Fitting a minibinder to a strand edge of TonB

An exposed beta strand poses a two-part chemical problem. Its backbone offers hydrogen bonds to almost any strand that lines up beside it, so a binder must also fit the surrounding side chains, and every polar group it buries needs a partner to replace the water it loses. Our target is the energy transducer TonB from Geothrix, possibly just one domain of it, and our binder is a 65-residue miniprotein.

Target sequence: MFNSPVQTPPALSTRIGAKALILVTIISSVNCAPQANKPLIEEPSKMTATINRPSILSFTPIPDIHRKEGAPKITGYAVIKLIVDSDGNPTELKPISGNPELQPYAMEWIKKVKFHPAKIITSTHPEGIMLGAYVHMKITWGKESNNFDIL

Starting binder: SSPPEEPLPYKKGVLKIELDDGNYFYIYLNDKNWKSQLVKELKEYGFDEEVIDRIIKVIEELIQQ

This is the structural model for those sequences.
């Protein structure tokens, strides 16, 4: 049965539900399906792997920052790149952009965050194998509240 | 994929990769370029090269089961 490969790009993989990428990869409906050399075996085996990116497990409140007692809070943002290791701990933090005065405070706060590490789950590893992976986080100090996002 | 003197892989099939945002894609294992395609896809989802190498080793283990 020959459906699988089908027409995706000569390609090699087929994506479904991917954002705009699907349409881009179709460049090749031209299908140079490279070769009619693919005799499909009757029922090709199907295997699945699930891959999760790092996500937040727990965090503490982001404190307001004042240059000195009595001064108004500092507002702005900082973007920090970090590695979430396979135990879920943030490491190798590097400031990328934003207010330089806030970047050290963002990094100190991120050190207190716990993450779910990236993970790959397969039938041979149903419990999953934890992986190190990088993350970009944006920490924002607003006038009324502070927040963060994983970018 | 073993040293050259070893037998060819005896199992071919299709691999579905599911992601945590609900997206997924297929990798066709009869294509000799399946690893490079997988690397390309995983880079687009933000994995770095070292992590992708580990993912590929896990997938190679899965393929041989």
């Amino acid at each position: 049965m020959f459906n699988s490969p089908v027409q995706t790009p000569p390609a090699l993989s087929t994506r479904i539900g991917a954002k705009a990428l699907i349409l881009v990869t179709i460049i090749s409906s031209v299908n140079c399906a490279p070769q009619a050399n693919k005799p499909l075996i009757e029922e090709p085996s199907k295997m699945t792997a699930t891959i999760n990116r790092p996500s937040i497990l727990s965090f503490t409140p982001i404190p307001d920052i004042h240059r000195k007692e009595g001064a108004p809070k500092i507002t702005g943002y900082a973007v920090i790149k970090l590695i979430v290791d396979s135990d879920g701990n943030p490491t190798e933090l590097k400031p990328i952009s934003g207010n330089p005065e806030l970047q050290p405070y963002a990094m100190e706060w991120i050190k207190k965050v716990k993450f779910h590490p990236a993970k790959i789950i397969t039938s041979t590893h149903p419990e999953g194998i934890m992986l190190g992976a990088y993350v970009h986080m944006k920490i924002t100090w607003g006038k009324e509240s502070n927040n963060f996002d994983i970018l | 994929s073993s040293p050259p003197e070893e037998p060819l892989p005896y199992k071919k099939g299709v691999l579905k990769i599911e992601l945590d945002d609900g997206n997924y894609f297929y990798i066709y294992l009869n294509d000799k370029n399946w690893k490079s395609q997988l690397v390309k896809e995983l880079k687009e989802y933000g994995f770095d090269e070292e992590v992708i190498d580990r993912i590929i080793k896990v997938i190679e283990e899965l393929i041989q089961q």

Every structure and binding change described here is a computational prediction, not an observation.

At the start, the binder's first strand pairs with the target's backbone from S45 to I51. The binder's D20 and D21 form salt bridges with the target's R53, and its second helix lies across the target's I120, H125, I129 and L131. A script picks the swaps, always in the binder, and each mutant is compared with the baseline, the best design so far.

1. V51->A is a probable improvement in binding. This position on the binder's second helix touches the target's L131 before and after. The pose shifts: the binder's L19 reaches the target's I51, R54 hydrogen-bonds to the backbone of the target's M130, and V58 meets the target's H125, while E18 lets go of the target's T50. The smaller side chain may let the helix settle more comfortably. This mutant becomes the baseline.

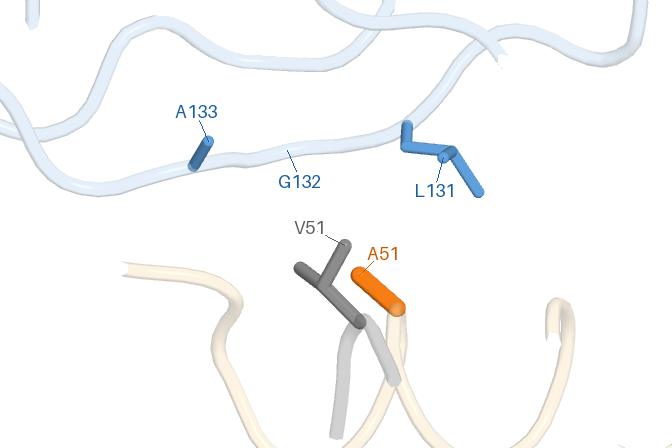
V51->A beside the target's L131, G132 and A133, with the old side chain in gray, the new one in orange and target residues in blue. The close-ups each come from a single predicted structure, whose polar contacts are dashed; the text goes by what most predictions agree on, which may be fewer bonds.

2. Given Y45->R, E61->P and L62->Q, the model expects diminished binding. In the first helix, Y45 rests against the target's R15 and R53, whereas arginine puts a positive charge near that same R53. In the second helix, proline gives up E61's hydrogen bond to the target's H125, and Q62 adds hydrogen bonds to the target's T122 and T124. Charge repulsion or a proline-strained helix could outweigh those additions.

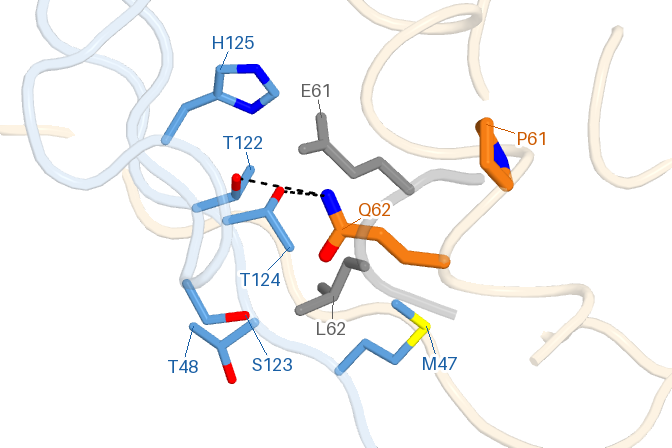
L62->Q and E61->P near the target's M47, T122, T124 and H125.

3. Binding after L19->Y, R54->Y and E61->Q is predicted to be reduced. Y19, on the pairing strand, still touches the target's I51, and Q61 keeps a hydrogen bond to the target's H125 but no longer nestles against it. Y54 trades arginine's bond to the target's M130 backbone for contact with L131. A looser fit along the helix is plausible, though no single swap can be blamed.

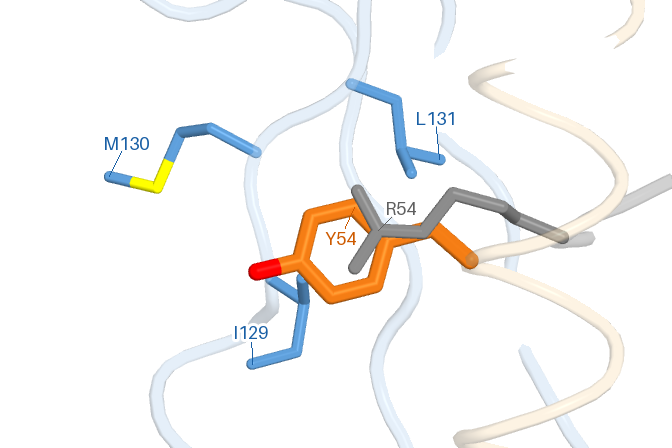
R54->Y beside the target's I129, M130 and L131.

4. For the I59->Q mutant, we'd expect binding far weaker than the baseline's. I59, in the second helix, only grazes the target's I120, and glutamine only grazes its A49, I120 and T122. The pose moves, and the binder's L15 and Y45 lose contacts. With so little direct contact, isoleucine may matter mainly for holding the helix in place, a job poorly suited to a polar amide in greasy surroundings.

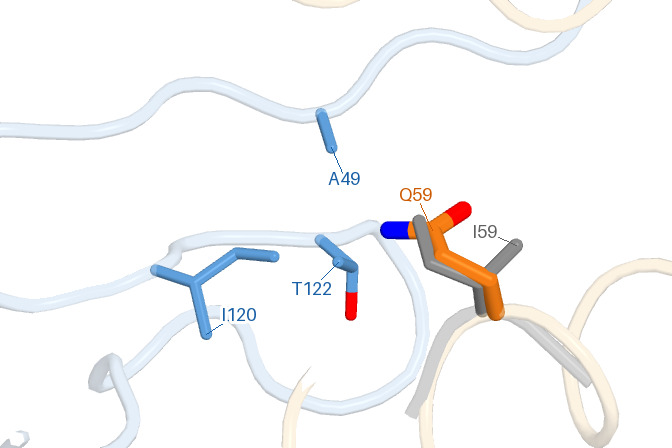
I59->Q near the target's A49, I120 and T122, with the old binder overlaid on the new pose.

5. G46->V with L62->I is likely a major setback for binding. The binder's loop residue G46 makes a backbone hydrogen bond with the target's Y134, which disappears with valine. I62 keeps leucine's contacts with the target's M47 and T122 and adds T124. Glycine can adopt backbone angles that valine cannot, so the loop is the natural suspect, although isoleucine also suits a helix less well than leucine.

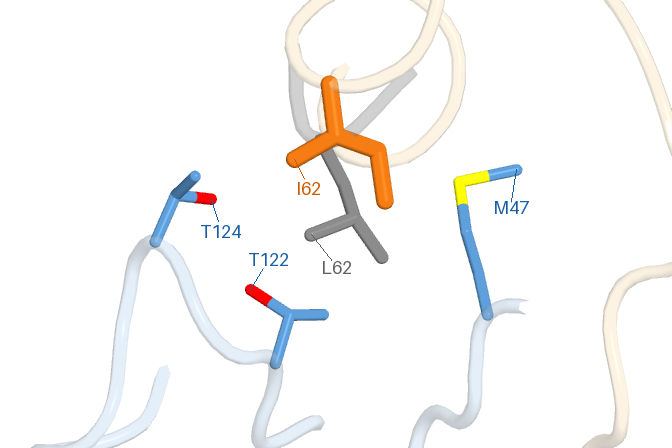
L62->I against the target's M47, T122 and T124, with the old binder overlaid on the new pose.

6. G22->R, F47->D and Q65->R versus the baseline: much weaker predicted binding. Position 22 makes no lasting contact, and the terminal R65 still hydrogen-bonds to the target's S123. The binder's F47, however, sits among the target's I51, A118, L131 and A133, and aspartate holds none of them. Backbone bonds from the binder's D20 and G46 go too. A charge facing this nonpolar patch is a likely culprit.

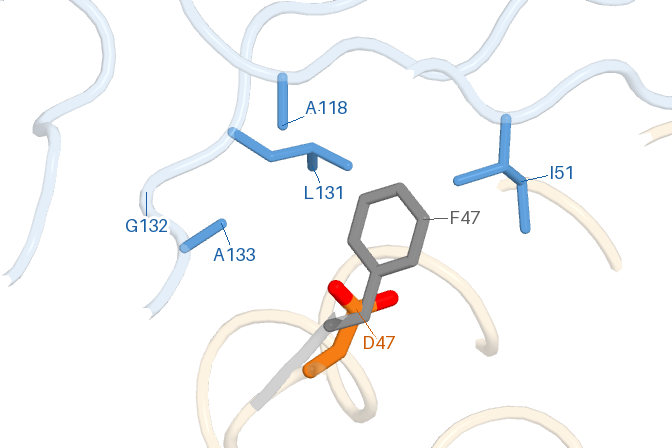
F47->D by the target's I51, A118, L131 and A133.

7. Q65->N is a probable wash. The shorter amide at the binder's tip still touches the target's T124 but loses the hydrogen bond to S123. An exposed bond at a chain end competes with water, which may explain why it seems dispensable. The baseline keeps glutamine.

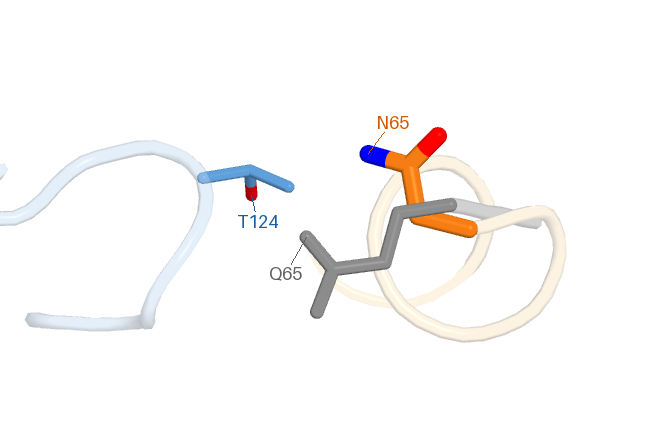
Q65->N next to the target's T124, with the old binder overlaid on the new pose.

8. With I17->E and E41->D, the model expects sharply diminished binding. On the pairing strand, E17 still touches the target's I51, but now presents a carboxylate to a hydrocarbon. In the first helix, the shorter D41 loses E41's salt bridge with the target's K19. Either the cost of burying a charge or the lost ion pair could account for the drop.

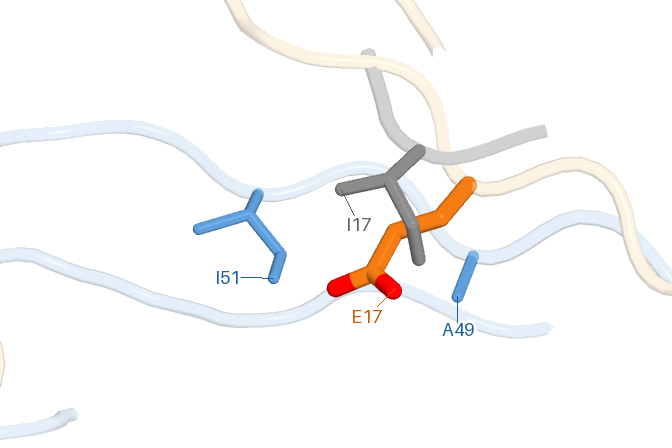
I17->E beside the target's A49 and I51, with the old binder overlaid on the new pose.

9. Binding after I17->W, Y24->F and L62->S is greatly reduced in the model. Tryptophan reaches beyond the target's I51 to A49 and I120, while position 24 has no stable contact either way. S62 swaps packing against the target's T122 for a hydrogen bond to T124. The binder's L19, V58 and E61 each lose a contact, so the big ring may be wedging the partners apart, or serine may leave a gap.

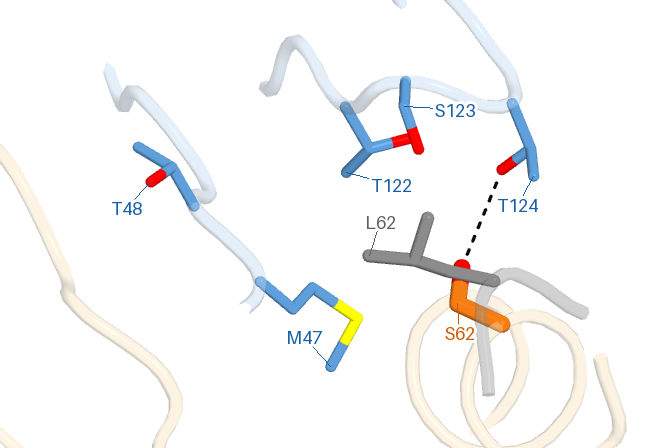
L62->S near the target's M47, T122 and T124.

10. For E18->Y, we'd expect binding on par with the baseline's. The strand's backbone bonds to the target's A49 and I51 survive, and the ring adds contact with the target's T50 alongside T48. Elsewhere, the binder's L19 and Q65 each lose a contact. This position seems to contribute mainly through its backbone, and the swap is not kept.

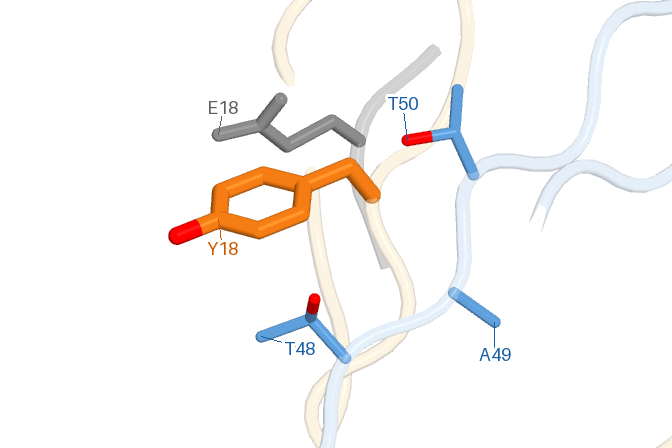
E18->Y over the target's T48, A49 and T50.

11. N30->H, V58->P and L62->F together are likely a large setback. Loop position 30 has no lasting hold on the target. V58 fits against the target's I120, H125 and I129, whereas proline merely brushes I129. F62 keeps the target's M47 but loses T122, and the binder's E61 and Q65 lose hydrogen bonds. Proline lacks the backbone NH that a helix needs, so distortion there is a reasonable guess.

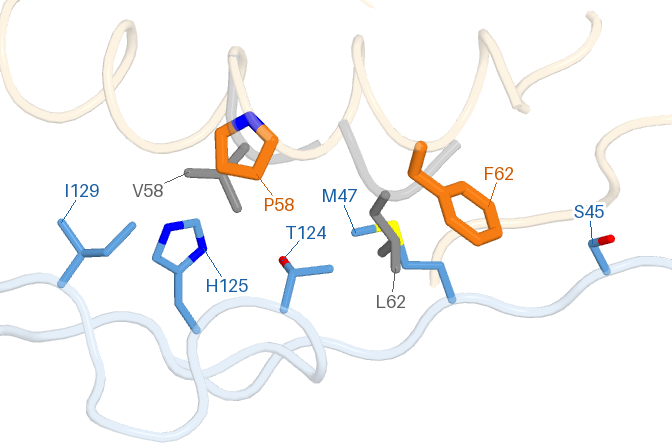
L62->F and V58->P near the target's M47, T124, H125 and I129, with the old binder overlaid on the new pose.

12. E61->H versus the baseline: weaker predicted binding. Histidine lies against the target's T124 and H125 but lacks glutamate's hydrogen bond to H125. The binder's Q65 also loses its bond to the target's S123, though that cost nothing evident in mutants 7 and 10. Glutamate therefore looks like the better partner for the target's imidazole.

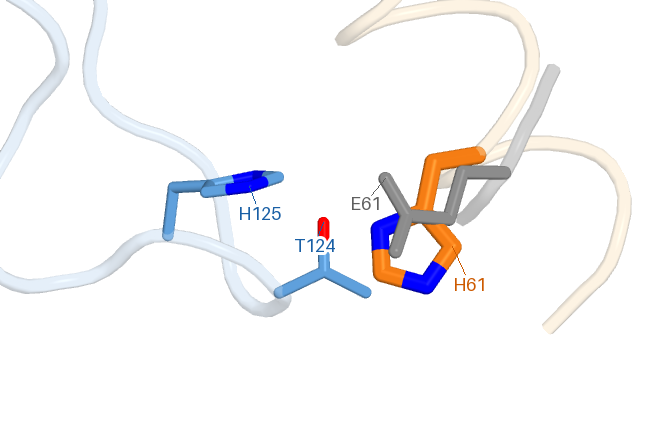
E61->H beside the target's T124 and H125.

13. L15->M with L62->M is a probable wash. On the strand, M15 keeps the target's M47 and loses T48. On the helix, M62 reproduces leucine's contacts with the target's M47 and T122. A flexible, nonpolar chain of similar size appears to be an acceptable substitute, but the baseline keeps both leucines.

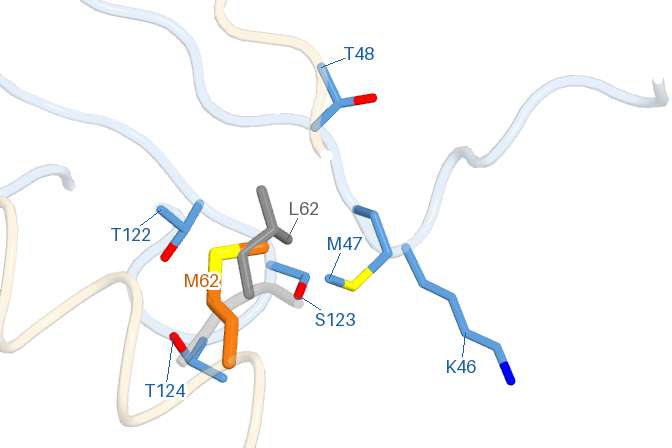
L62->M near the target's M47, T122 and T124.

14. Given Y10->G, L19->M and R54->K, the model expects improved binding. Loop position 10 has no stable target contact before or after, and M19 touches the target's I51 just as leucine does. K54 exchanges the hydrogen bond to the target's M130 backbone for packing against L131. Tyrosine made the same exchange in mutant 3, which fared worse, so the contacts don't explain this gain. All three swaps enter the baseline.

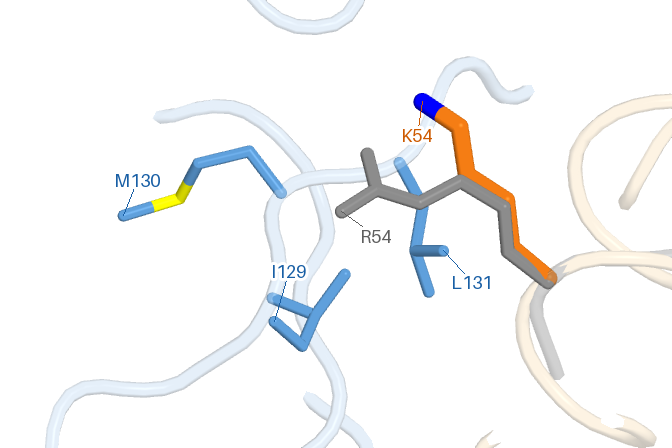
R54->K beside the target's I129, M130 and L131.

15. Binding after K43->I, D48->T and I55->Y is predicted to fall steeply. Position 43 stays clear of the target. The binder's loop residue D48 only skims the target's G132, while threonine hydrogen-bonds to it and also contacts I83, A133 and Y134. In the second helix, Y55 keeps the target's I120 but leaves L131 for A49 and I51. The bulky, polar-tipped ring may disturb the fit enough to outweigh the loop's new contacts.

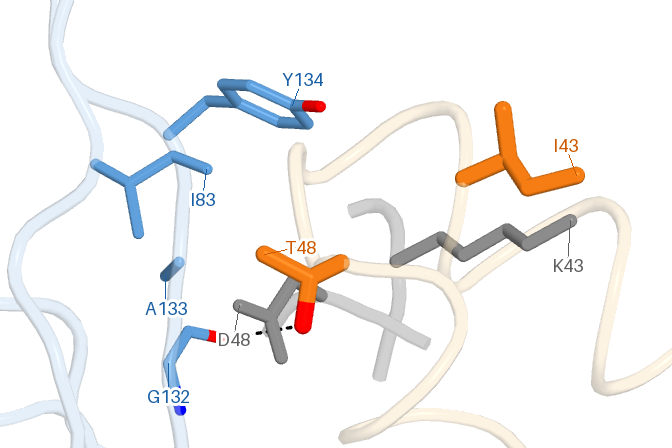
D48->T and K43->I, with the target's I83, G132, A133 and Y134.

16. For I17->V, we'd expect binding to match the baseline's. Valine still meets the target's I51, and no other contact changes. Both side chains are nonpolar and beta-branched, which suits a strand, so the extra carbon seems unnecessary. The baseline stays as it is.

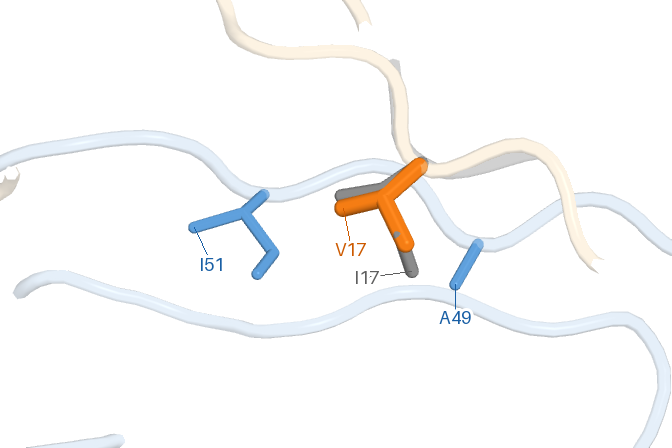
I17->V beside the target's A49 and I51.

17. Y26->F, L29->W and F47->P are likely a wash together. Position 26 makes no lasting contact, and W29, in a loop, firms up a faint contact with the target's M47. P47 gives up phenylalanine's nonpolar patch and only brushes the target's G132 and A133, but the binder's D48 now engages the target's G132 and Y134. These gains may offset the lost ring. None of the swaps is kept.

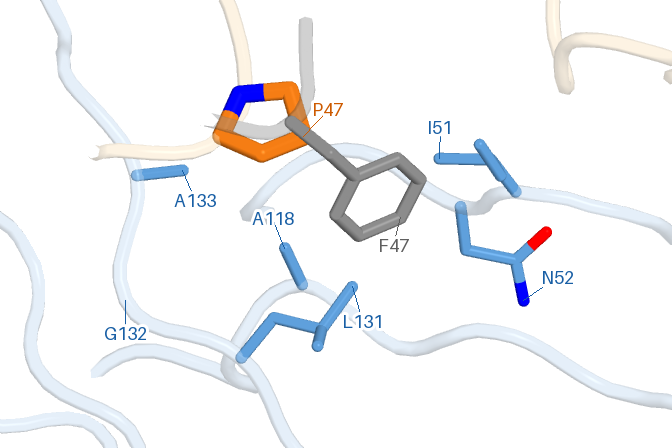
F47->P near the target's I51, A118, L131, G132 and A133.

18. Y28->N versus the baseline: equivalent predicted binding. This position on the binder's second strand has no stable target contact with either side chain, and the interface contacts are unchanged. The baseline retains tyrosine.

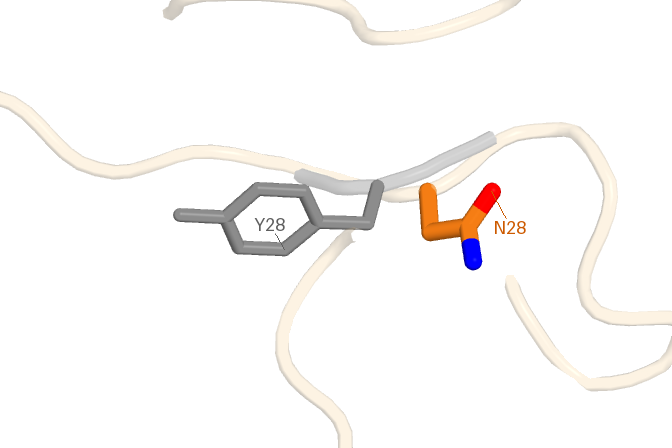
Y28->N with the old binder overlaid on the new pose and no target residue close enough to draw.

19. I17->V with D48->P is a probable improvement. V17 again touches the target's I51. Where aspartate only skims the target's G132, proline sits against G132, A133 and Y134, though the binder's F47 loses the target's L131. Since I17->V alone was neutral on this same baseline, proline probably supplies the gain, perhaps by stiffening the loop and replacing a charge with a nonpolar ring. Both swaps are kept.

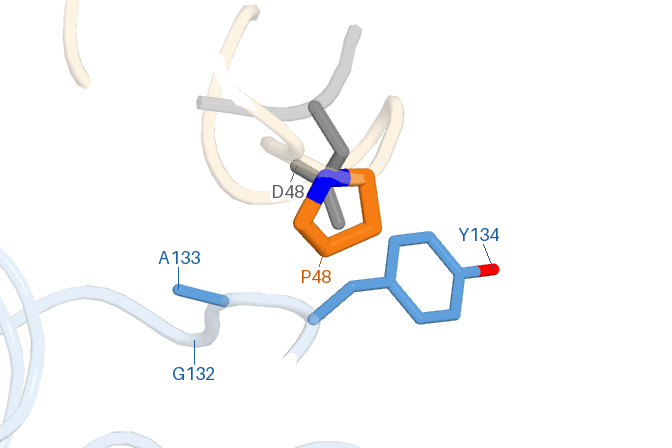
D48->P against the target's G132, A133 and Y134.

Mutant 19 is the best design overall, carrying Y10->G, I17->V, L19->M, D48->P, V51->A and R54->K. Its predicted binding is far better than the starting design's, and the model is confident in its interface.

Final binder: SSPPEEPLPGKKGVLKVEMDDGNYFYIYLNDKNWKSQLVKELKEYGFPEEAIDKIIKVIEELIQQ

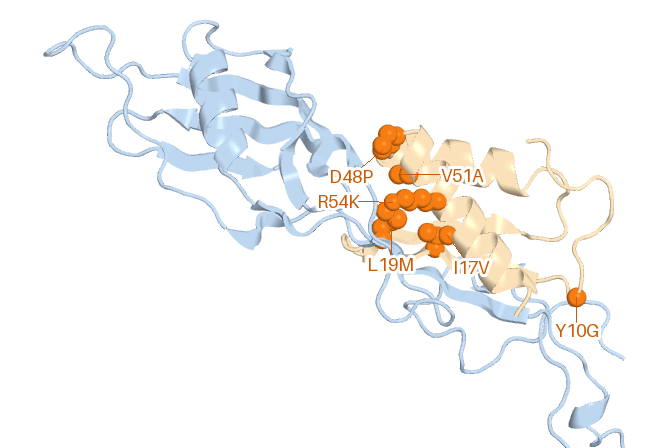
The final complex, with the target in pale blue, the binder in pale orange and side chains that differ from the start as orange spheres.

So what does this target want? The predictions favor a binder strand whose positions 14, 16, 18 and 20 pair with the target's backbone from S45 to I51, with moderately sized nonpolar side chains at 15, 17 and 19 covering the target's M47 and I51. The acidic D20 and D21 pair with the target's R53 from start to finish, although neither was varied. In the binder's loop, the favored set is glycine at 46 to bond with the target's Y134, phenylalanine at 47 (apparently replaceable when other contacts compensate) and proline at 48.

Along the second helix, the predictions favor a small alanine at 51 against the target's L131, aliphatic side chains at 55, 58 and 59 around its I120, glutamate at 61 for its H125, and leucine or methionine at 62 for its M47 and T122. Binder positions 18, 28 and 65 tolerate the swaps tried. The clearest things to avoid are glutamine at 59 and histidine at 61, each predicted to hurt on its own. Mutants with several swaps also caution against charges at 17 or 47, arginine facing the target's R53, large rings at 17 or 55, and proline within the second helix.